# Fitting a nanobody to a PTS EIIA type-4 domain

How can a binder cover greasy side chains while satisfying the charged ones next door? This helical site sets isoleucine, leucine and methionine beside glutamates, a lysine and asparagines. Burying the first group is generally favorable, while burying the second costs energy unless new partners replace water.

The target is a PTS EIIA type-4 domain-containing protein from Bacillales, possibly just one domain of it: MVRIIIATHGELAKSLIETAELIIGTNHQMSYFCMTKSKSGEVGKKELTELIYSDTLTDLVIFTDVYGGSVNNICSEILLSLPENETFHLVSGVNLPMILTTIMTSYNEDSLEAILTESIKEGRNGIKYINELVKGVV

The starting nanobody is: EVQLQASGGGLVQAGGSLRLSCAASRSILAYLRTGWYRQAPGKQRELVASIEANGDTNYPDSVKGRFAISRDNAENTVYLQMNSLKPEDTAVYYCNTIRFSGSEFWGQGTQVTVSS

Predicted starting complex, target first:
Amino acid sequence: MVRIIIATHGELAKSLIETAELIIGTNHQMSYFCMTKSKSGEVGKKELTELIYSDTLTDLVIFTDVYGGSVNNICSEILLSLPENETFHLVSGVNLPMILTTIMTSYNEDSLEAILTESIKEGRNGIKYINELVKGVV
Amino acid sequence: EVQLQASGGGLVQAGGSLRLSCAASRSILAYLRTGWYRQAPGKQRELVASIEANGDTNYPDSVKGRFAISRDNAENTVYLQMNSLKPEDTAVYYCNTIRFSGSEFWGQGTQVTVSS
């Protein structure tokens, strides 16, 4: 069982969860954080910290949007500040295949690292430039 | 890596029934589209049934009403119930699944032979 937080600028995180639920149904451990225009970095960090610590017994993955953006940086700061015996996993550049694969594989894998290796691979493999793919079709 | 095993084929008289099974090596079939295909000698592989993650099913006209696809999530298995079999249903039957990247995995086939 894996707990998933999607943390993005704007309302993207909420929309990603809603869309994932359309594809594979509900009843998965997902929550969102949305960094809105009026929210300061200090308030955002406080809210993310509270969300992260709301359940400390379940393995946690946080997916963010832009690598090195404010949301990713806040999550990175929290990760680096954790006590020696605590951790979570943090991945930037989220997309639907990555989220869906994480949910699907969370019931089969022993380690979150193995789950994320597959999820990142599926997220990358699902990105296609269709115009190039069809050039070879006669 | 997902491995699929199709089984349950055999020899049956026309009008008879068979139930094929597609078992996955990992617990994934509840989340992925699964399709059954068949290929007769000298013909192209054709879809005969599909089931989506949400449970929606689809069939071509040639088998509609005779074939039924179903899924058992607890056993990680997708079934194809084939009724009122005809000699033209004779083929090797394959299952596949499509991952979220769009990549397809194919199982080894199982032979179905319908005698007149």
């Amino acid at each position: 069982m894996v707990r998933i937080i999607i943390a993005t600028h704007g309302e993207l995180a909420k929309s990603l969860i809603e869309t994932a639920e359309l594809i594979i149904g509900t009843n998965h451990q997902m929550s969102y954080f949305c960094m809105t225009k009026s929210k300061s970095g200090e308030v955002g960090k406080k809210e993310l910290t509270e969300l992260i610590y709301s359940d400390t017994l379940t393995d946690l993955v946080i997916f963010t949007d832009v690598y090195g953006g404010s949301v990713n940086n806040i999550c990175s700061e929290i990760l680096l500040s954790l006590p020696e015996n605590e951790t979570f996993h943090l991945v930037s550049g989220v997309n639907l295949p990555m989220i869906l694969t994480t949910i699907m594989t969370s019931y089969n894998e022993d380690s979150l690292e193995a789950i994320l290796t597959e999820s990142i691979k599926e997220g990358r493999n699902g990105i296609k430039y269709i115009n190039e793919l069809v050039k070879g079709v006669v | 890596e997902v491995q699929l095993q199709a089984s349950g084929g055999g020899l049956v008289q026309a009008g008879g029934s068979l139930r094929l099974s597609c078992a996955a090596s990992r617990s994934i079939l509840a989340y992925l589209r699964t399709g059954w295909y068949r290929q007769a000698p000298g013909k192209q592989r054709e879809l005969v049934a599909s089931i989506e993650a949400n449970g929606d099913t689809n069939y071509p006209d040639s088998v509609k009403g005779r074939f039924a696809i179903s899924r058992d999530n607890a056993e990680n298995t997708v079934y194809l119930q084939m009724n009122s079999l005809k000699p033209e249903d004779t083929a090797v039957y394959y299952c596949n699944t499509i991952r979220f990247s769009g990549s397809e995995f194919w199982g080894q086939g199982t032979q179905v032979t319908v005698s007149s």

Every structure and every effect on binding here comes from computation, not experiment. Numbering is sequential along each chain, rather than by an antibody scheme, and residues belong to the nanobody unless marked as the target's. Each mutant is built on the baseline, the best design so far, and compared with it.

## 1. A30S, R99L

Q: Ala30 in CDR1 has no steady contact, while Arg99 in CDR3 forms salt bridges with target Glu118 and Glu122. What do A30S and R99L do?

A: Computed binding goes down, and no reliable pose emerges. Leucine cannot hydrogen-bond to a carboxylate, a plausible cause, though A30S may contribute.

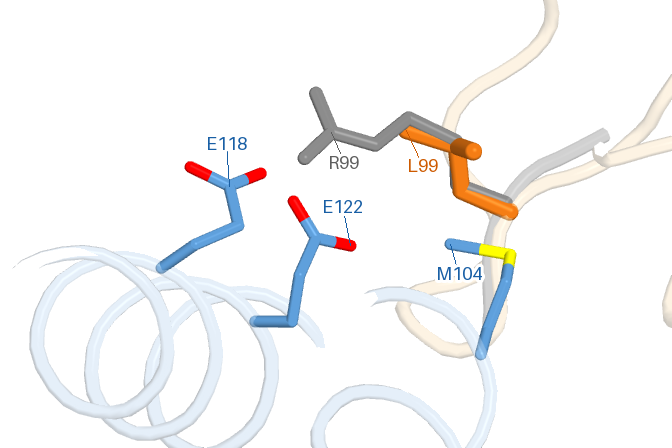
R99L near target Met104, Glu118 and Glu122, with the old side chain gray, the new one orange and target residues blue. Throughout, dashed lines are the polar contacts of just the one model drawn; a bond that most other predictions lack is treated as absent in the text.

## 2. Y31F, R99T, S101G

Q: Tyr31 in CDR1 rests against target Ile24, Met104 and Tyr107. In CDR3, Arg99 pairs with both glutamates, and Ser101 hydrogen-bonds to target Glu122. How do Y31F, R99T and S101G fare?

A: The mutant scores above the baseline and replaces it. The pose shifts: Phe31 has no steady contact, and Leu29 takes over from Ile28 and Leu32 against target Met104. Thr99 hydrogen-bonds to target Glu122, while Arg26 leaves target Asn108 for a salt bridge with Glu118. The Gly101 backbone bonds to target Glu122, Asn125 and the backbone of Gly126, perhaps because losing the side chain lets the loop approach closely.

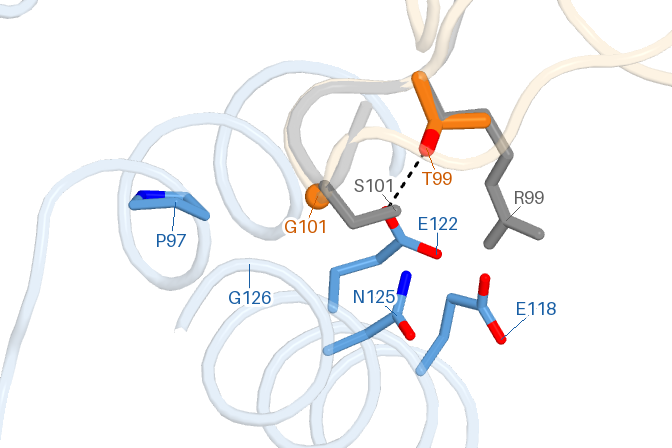
S101G and R99T with target Glu118, Glu122, Asn125 and Gly126.

## 3. T34L, A53I, S103R

Q: Thr34 in CDR1 makes no steady contact, Ala53 in CDR2 grazes target Ile23 and Ile24, and Ser103 in CDR3 hydrogen-bonds to target Asn125. What follows from T34L, A53I and S103R?

A: They are expected to enhance affinity, and all carry forward. Ile53 lies against target Ile24, which Phe100 releases. Arg103 bridges to target Glu118 and Glu122, despite the like charge of nearby Lys121. Added nonpolar contact and charge pairing could both matter; Leu34 has no steady partner.

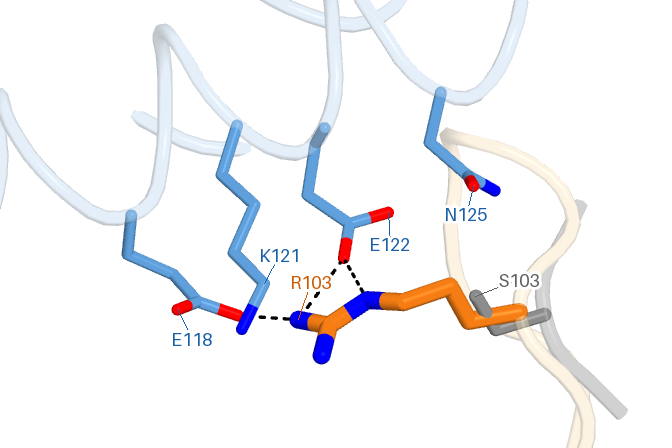
S103R among target Glu118, Lys121, Glu122 and Asn125.

## 4. L29Y, I53L, T99V

Q: Leu29 leans on target Met104, Ile53 on target Ile24, and Thr99 hydrogen-bonds to target Glu122. What happens with L29Y, I53L and T99V?

A: Computed binding drops sharply, with no dependable pose. Valine keeps threonine's shape but lacks its hydroxyl, so the lost hydrogen bond is one suspect among the three changes.

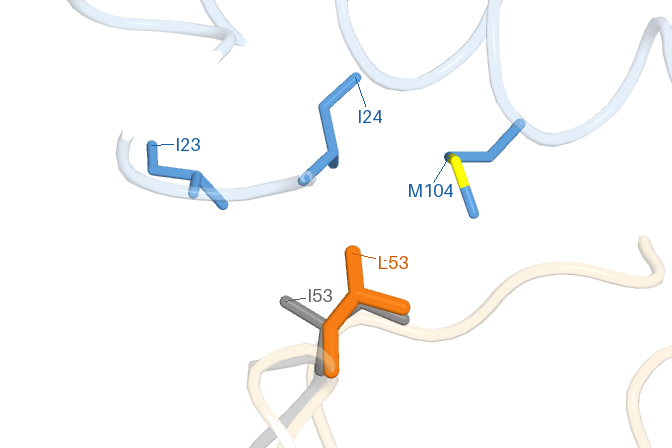
I53L beside target Ile23, Ile24 and Met104.

## 5. R26L, T99I, F100S, G101K

Q: Arg26 pairs with target Glu118, Thr99 and Gly101 supply hydrogen bonds, and Phe100 covers target Leu100 and Met104. Where do R26L, T99I, F100S and G101K lead?

A: The mutant scores far below the baseline and cannot be placed with confidence. It gives up a charge, a hydroxyl and an aromatic ring while adding bulk at 101, so no single cause stands out.

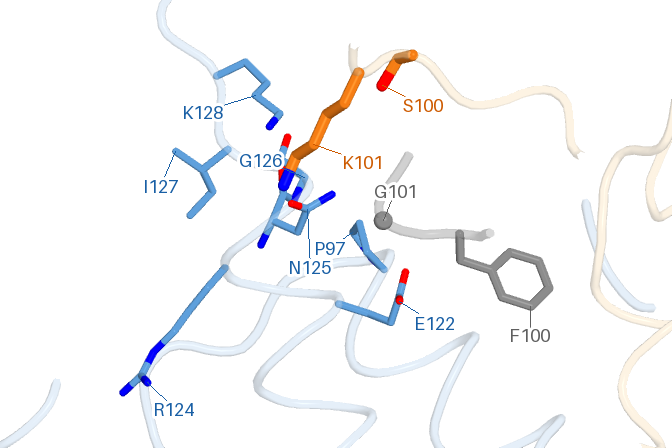
F100S and G101K, laid onto the baseline's pose, near target Pro97, Glu122, Asn125 and Gly126.

## 6. I53L, F100Y, G102E

Q: Ile53 and Phe100 make the nonpolar contacts just described, and Gly102 in CDR3 brushes target Glu122 and Asn125. What about I53L, F100Y and G102E?

A: They are expected to reduce affinity greatly, and the pose becomes uncertain. Tyrosine may push a hydroxyl into a nonpolar patch, and Glu102 may repel target Glu122.

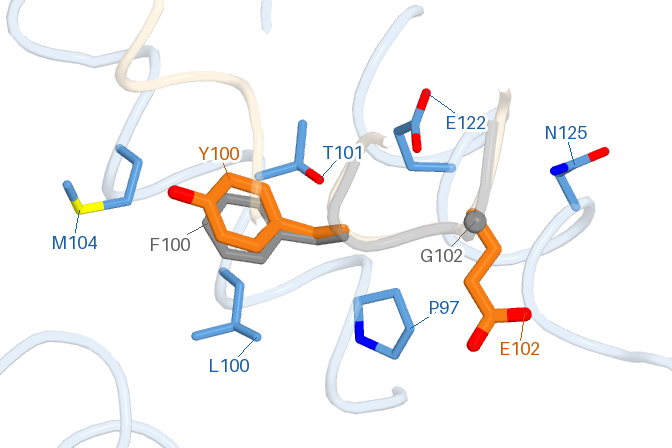
F100Y and G102E with target Leu100, Met104, Glu122 and Asn125.

## 7. A30T, R33M

Q: In CDR1, Ala30 lightly touches target Met104 and Thr105, and Arg33 has no steady partner. What is the effect of A30T and R33M?

A: Computed binding goes up, making this the baseline. Thr30 touches the same residues just as lightly, and Met33 has no steady contact, so the contacts do not explain the gain.

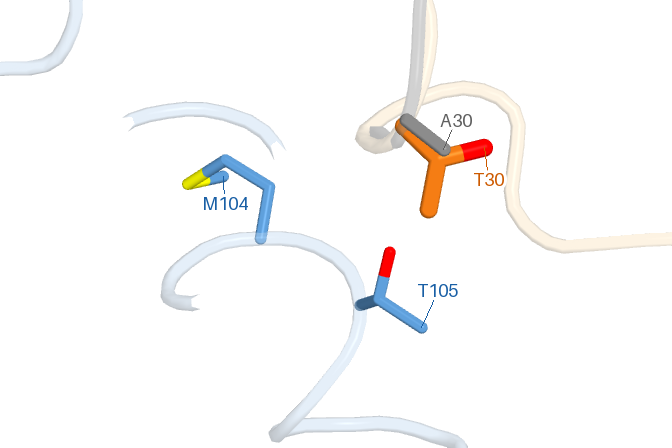
A30T beside target Met104 and Thr105.

## 8. S27G, F100L, R103G

Q: Ser27 in CDR1 hydrogen-bonds to target Asn108, Phe100 sits against target Leu100, Thr101 and Met104, and Arg103 pairs with the glutamates. How do S27G, F100L and R103G compare?

A: They are expected to hurt badly, and no trustworthy pose results. The glycines remove polar partners, and leucine may fill the patch less fully than a ring; their shares cannot be separated.

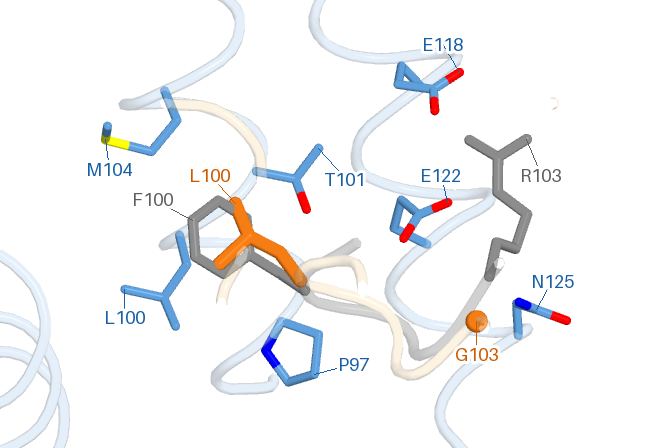
F100L and R103G with target Leu100, Met104, Glu118 and Glu122.

## 9. L29S, I98V, T99S, G101S

Q: Leu29 now only skims target Met104, and Ile98 in CDR3 has no steady contact. Thr99 and the Gly101 backbone both bond to target Glu122. What do L29S, I98V, T99S and G101S bring?

A: This mutant scores below the baseline. Ser99 keeps its hydrogen bond but loses threonine's snug contact. Ser101 adds side-chain bonds to target Glu122 and Asn125, yet the backbone bonds to Asn125 and Gly126 disappear, possibly a poor trade. Glu1 also loses a salt bridge with target Lys121.

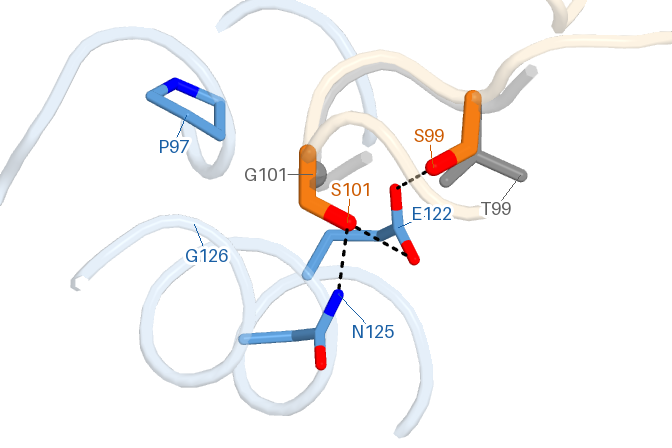
G101S and T99S near target Glu122, Asn125 and Gly126.

## 10. L29D, I53Y, G101S

Q: Leu29 grazes target Met104, Ile53 lightly meets target Ile23, Ile24 and Met104, and Gly101 bonds through its backbone. What comes of L29D, I53Y and G101S?

A: Computed binding falls steeply, without a credible pose. The previous mutant holds a pose with Ser101, which suggests trouble from a charge near methionine or a bulky ring at 53.

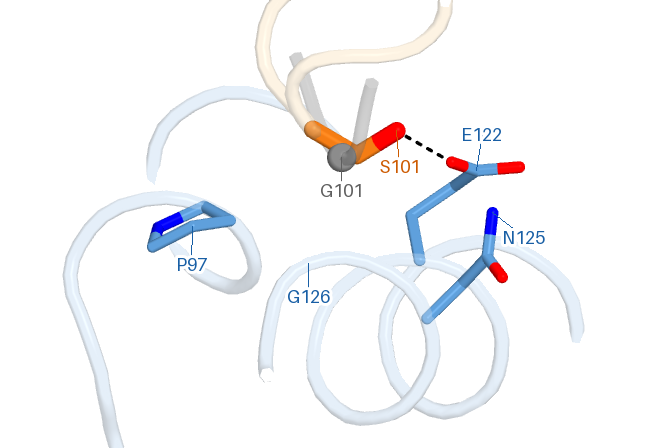
G101S with target Pro97, Glu122, Asn125 and Gly126.

## 11. D56E, T57L, I98V

Q: Asp56 and Thr57 in CDR2, like Ile98, have no steady target contact. Do D56E, T57L and I98V matter?

A: The mutant scores about level with the baseline, which stays. None of the new residues engages the target, and Glu1 loses its bridge to target Lys121 without evident cost.

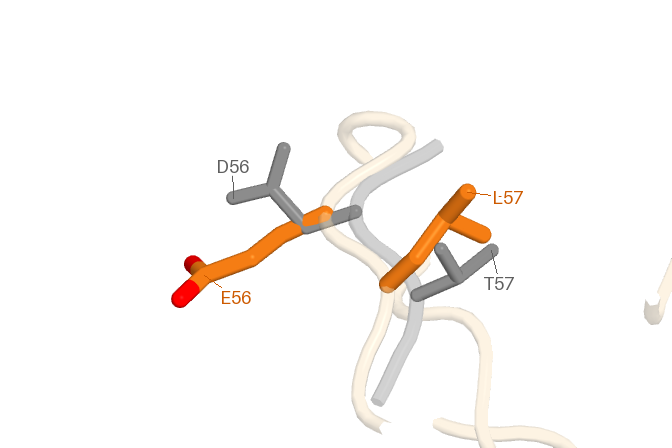
D56E and T57L, with no target residue close enough to draw.

## 12. L29Q, E52M, T57L, I98V

Q: Leu29 brushes target Met104, while Glu52 in CDR2, Thr57 and Ile98 lack steady contacts. How do L29Q, E52M, T57L and I98V turn out?

A: They are expected to help, and all four enter the baseline. Gln29 still only brushes target Met104, and the Glu1 bridge is lost, so contacts offer no explanation. T57L and I98V also appear in the previous, neutral mutant, which points tentatively to L29Q or E52M.

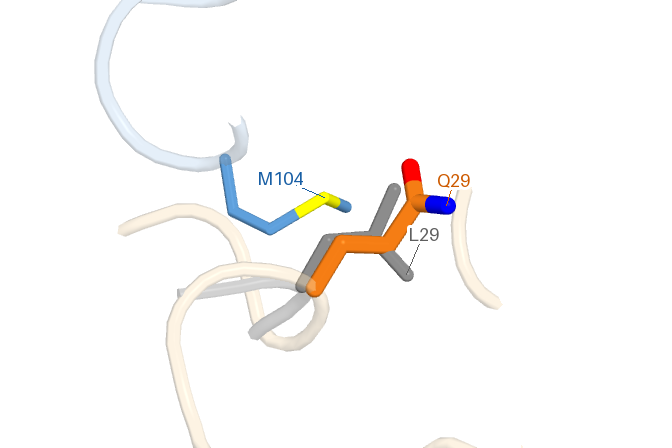
L29Q beside target Met104.

## 13. M33R, G101S

Q: Met33 has no steady contact, and the Gly101 backbone bonds to target Glu122, Asn125 and Gly126. What happens when M33R and G101S restore the starting residues?

A: Computed binding goes down. Arg33 finds no partner, and Ser101 again swaps the backbone bonds to target Asn125 and Gly126 for side-chain contacts. That swap may be costly, but M33R also undoes part of mutant 7 and could share the blame.

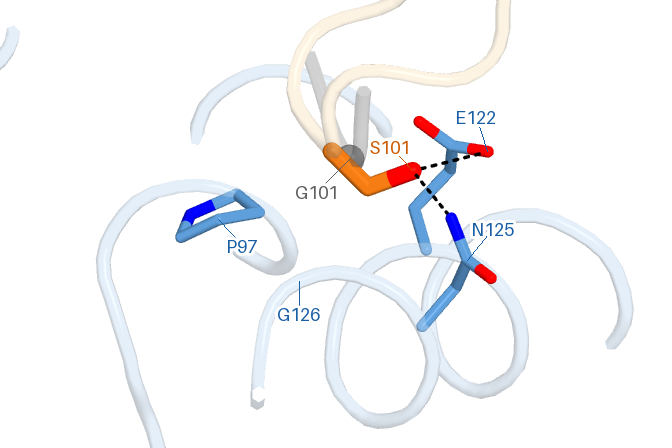
G101S beside target Glu122, Asn125 and Gly126.

## 14. S27Q, T30I, I53L, G101S

Q: Ser27 bonds to target Asn108, Thr30 skims target Met104 and Thr105, Ile53 now nestles against target Ile23, Ile24 and Met104, and Gly101 retains its backbone bonds. What do S27Q, T30I, I53L and G101S yield?

A: They are expected to reduce affinity. Ile30 gains firmer contact with target Thr105, but Gln27 loses the hydrogen bond, Leu53 keeps only target Met104, and Ser101 repeats its swap. The losses apparently outweigh the gain.

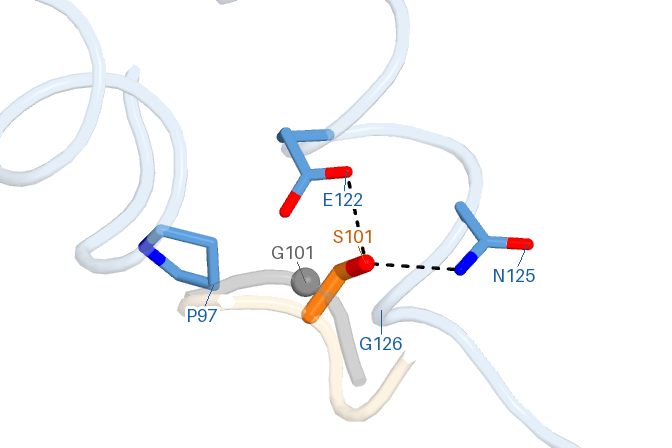
G101S near target Pro97, Glu122, Asn125 and Gly126.

## 15. T99M, G101M, R103I

Q: Thr99, Gly101 and Arg103 all make polar contacts with target Glu122. How do T99M, G101M and R103I fare?

A: The mutant scores far below the baseline, and its placement is unreliable. Nonpolar side chains probably leave the glutamates short of partners, and Met101 may crowd the target's backbone.

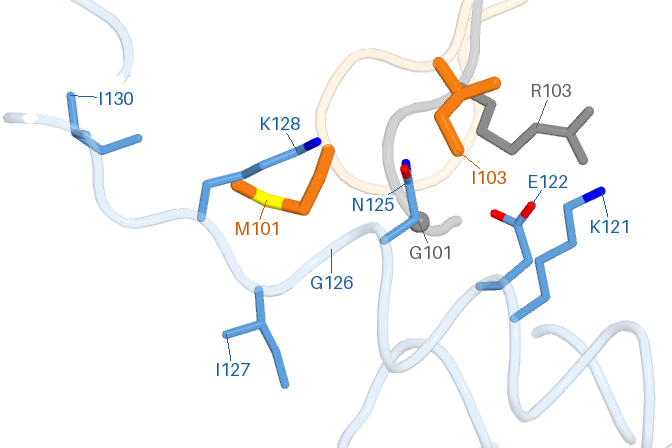
G101M and R103I, laid onto the baseline's pose, near target Lys121, Glu122, Asn125 and Gly126.

## 16. I28V, Q29G, I53V

Q: Ile28 in CDR1 has no steady contact, Gln29 grazes target Met104, and Ile53 spans target Ile23, Ile24 and Met104. What do I28V, Q29G and I53V do?

A: Computed binding goes down a long way. Val53 retains only target Ile24, and Phe100 loses target Thr101, while the contacts at 28 and 29 are unchanged. Thinner nonpolar coverage is a likely factor, and glycine may also loosen CDR1.

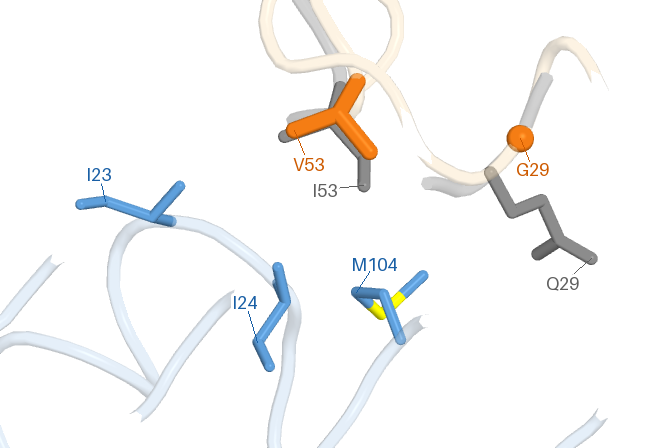
I53V and Q29G with target Ile23, Ile24 and Met104.

## What this target wants

Mutant 12 is the best design overall. It scores far above the start, has a confidently predicted interface, and carries L29Q, A30T, Y31F, R33M, T34L, E52M, A53I, T57L, I98V, R99T, S101G and S103R.

Its sequence is: EVQLQASGGGLVQAGGSLRLSCAASRSIQTFLMLGWYRQAPGKQRELVASIMINGDLNYPDSVKGRFAISRDNAENTVYLQMNSLKPEDTAVYYCNTVTFGGREFWGQGTQVTVSS

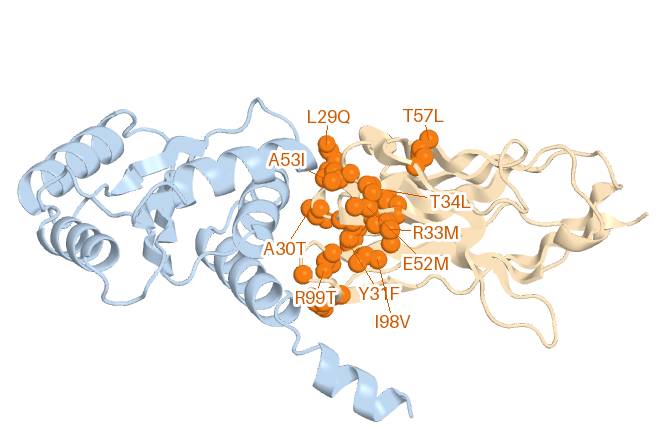
The whole final complex, with the target pale blue, the nanobody pale orange and side chains that differ from the start as orange spheres.

On the nonpolar side, the predictions favor Phe100 against target Ile24, Leu100, Thr101 and Met104, and Ile53 across target Ile23, Ile24 and Met104, with Asn54 also meeting target Ile23. On the polar side, they favor a small hydroxyl-bearing Thr99 for target Glu122, and Gly101, whose backbone reaches target Glu122, Asn125 and Gly126. Arg26 and Arg103 supply positive charge for the glutamates, and Ser27 bonds to target Asn108.

The predictions disfavor nonpolar side chains at 99, a side chain at 101, loss of Arg103, and the replacements tried for Phe100 and Ile53. Because the changes always come in groups, these are patterns across mutants rather than isolated effects.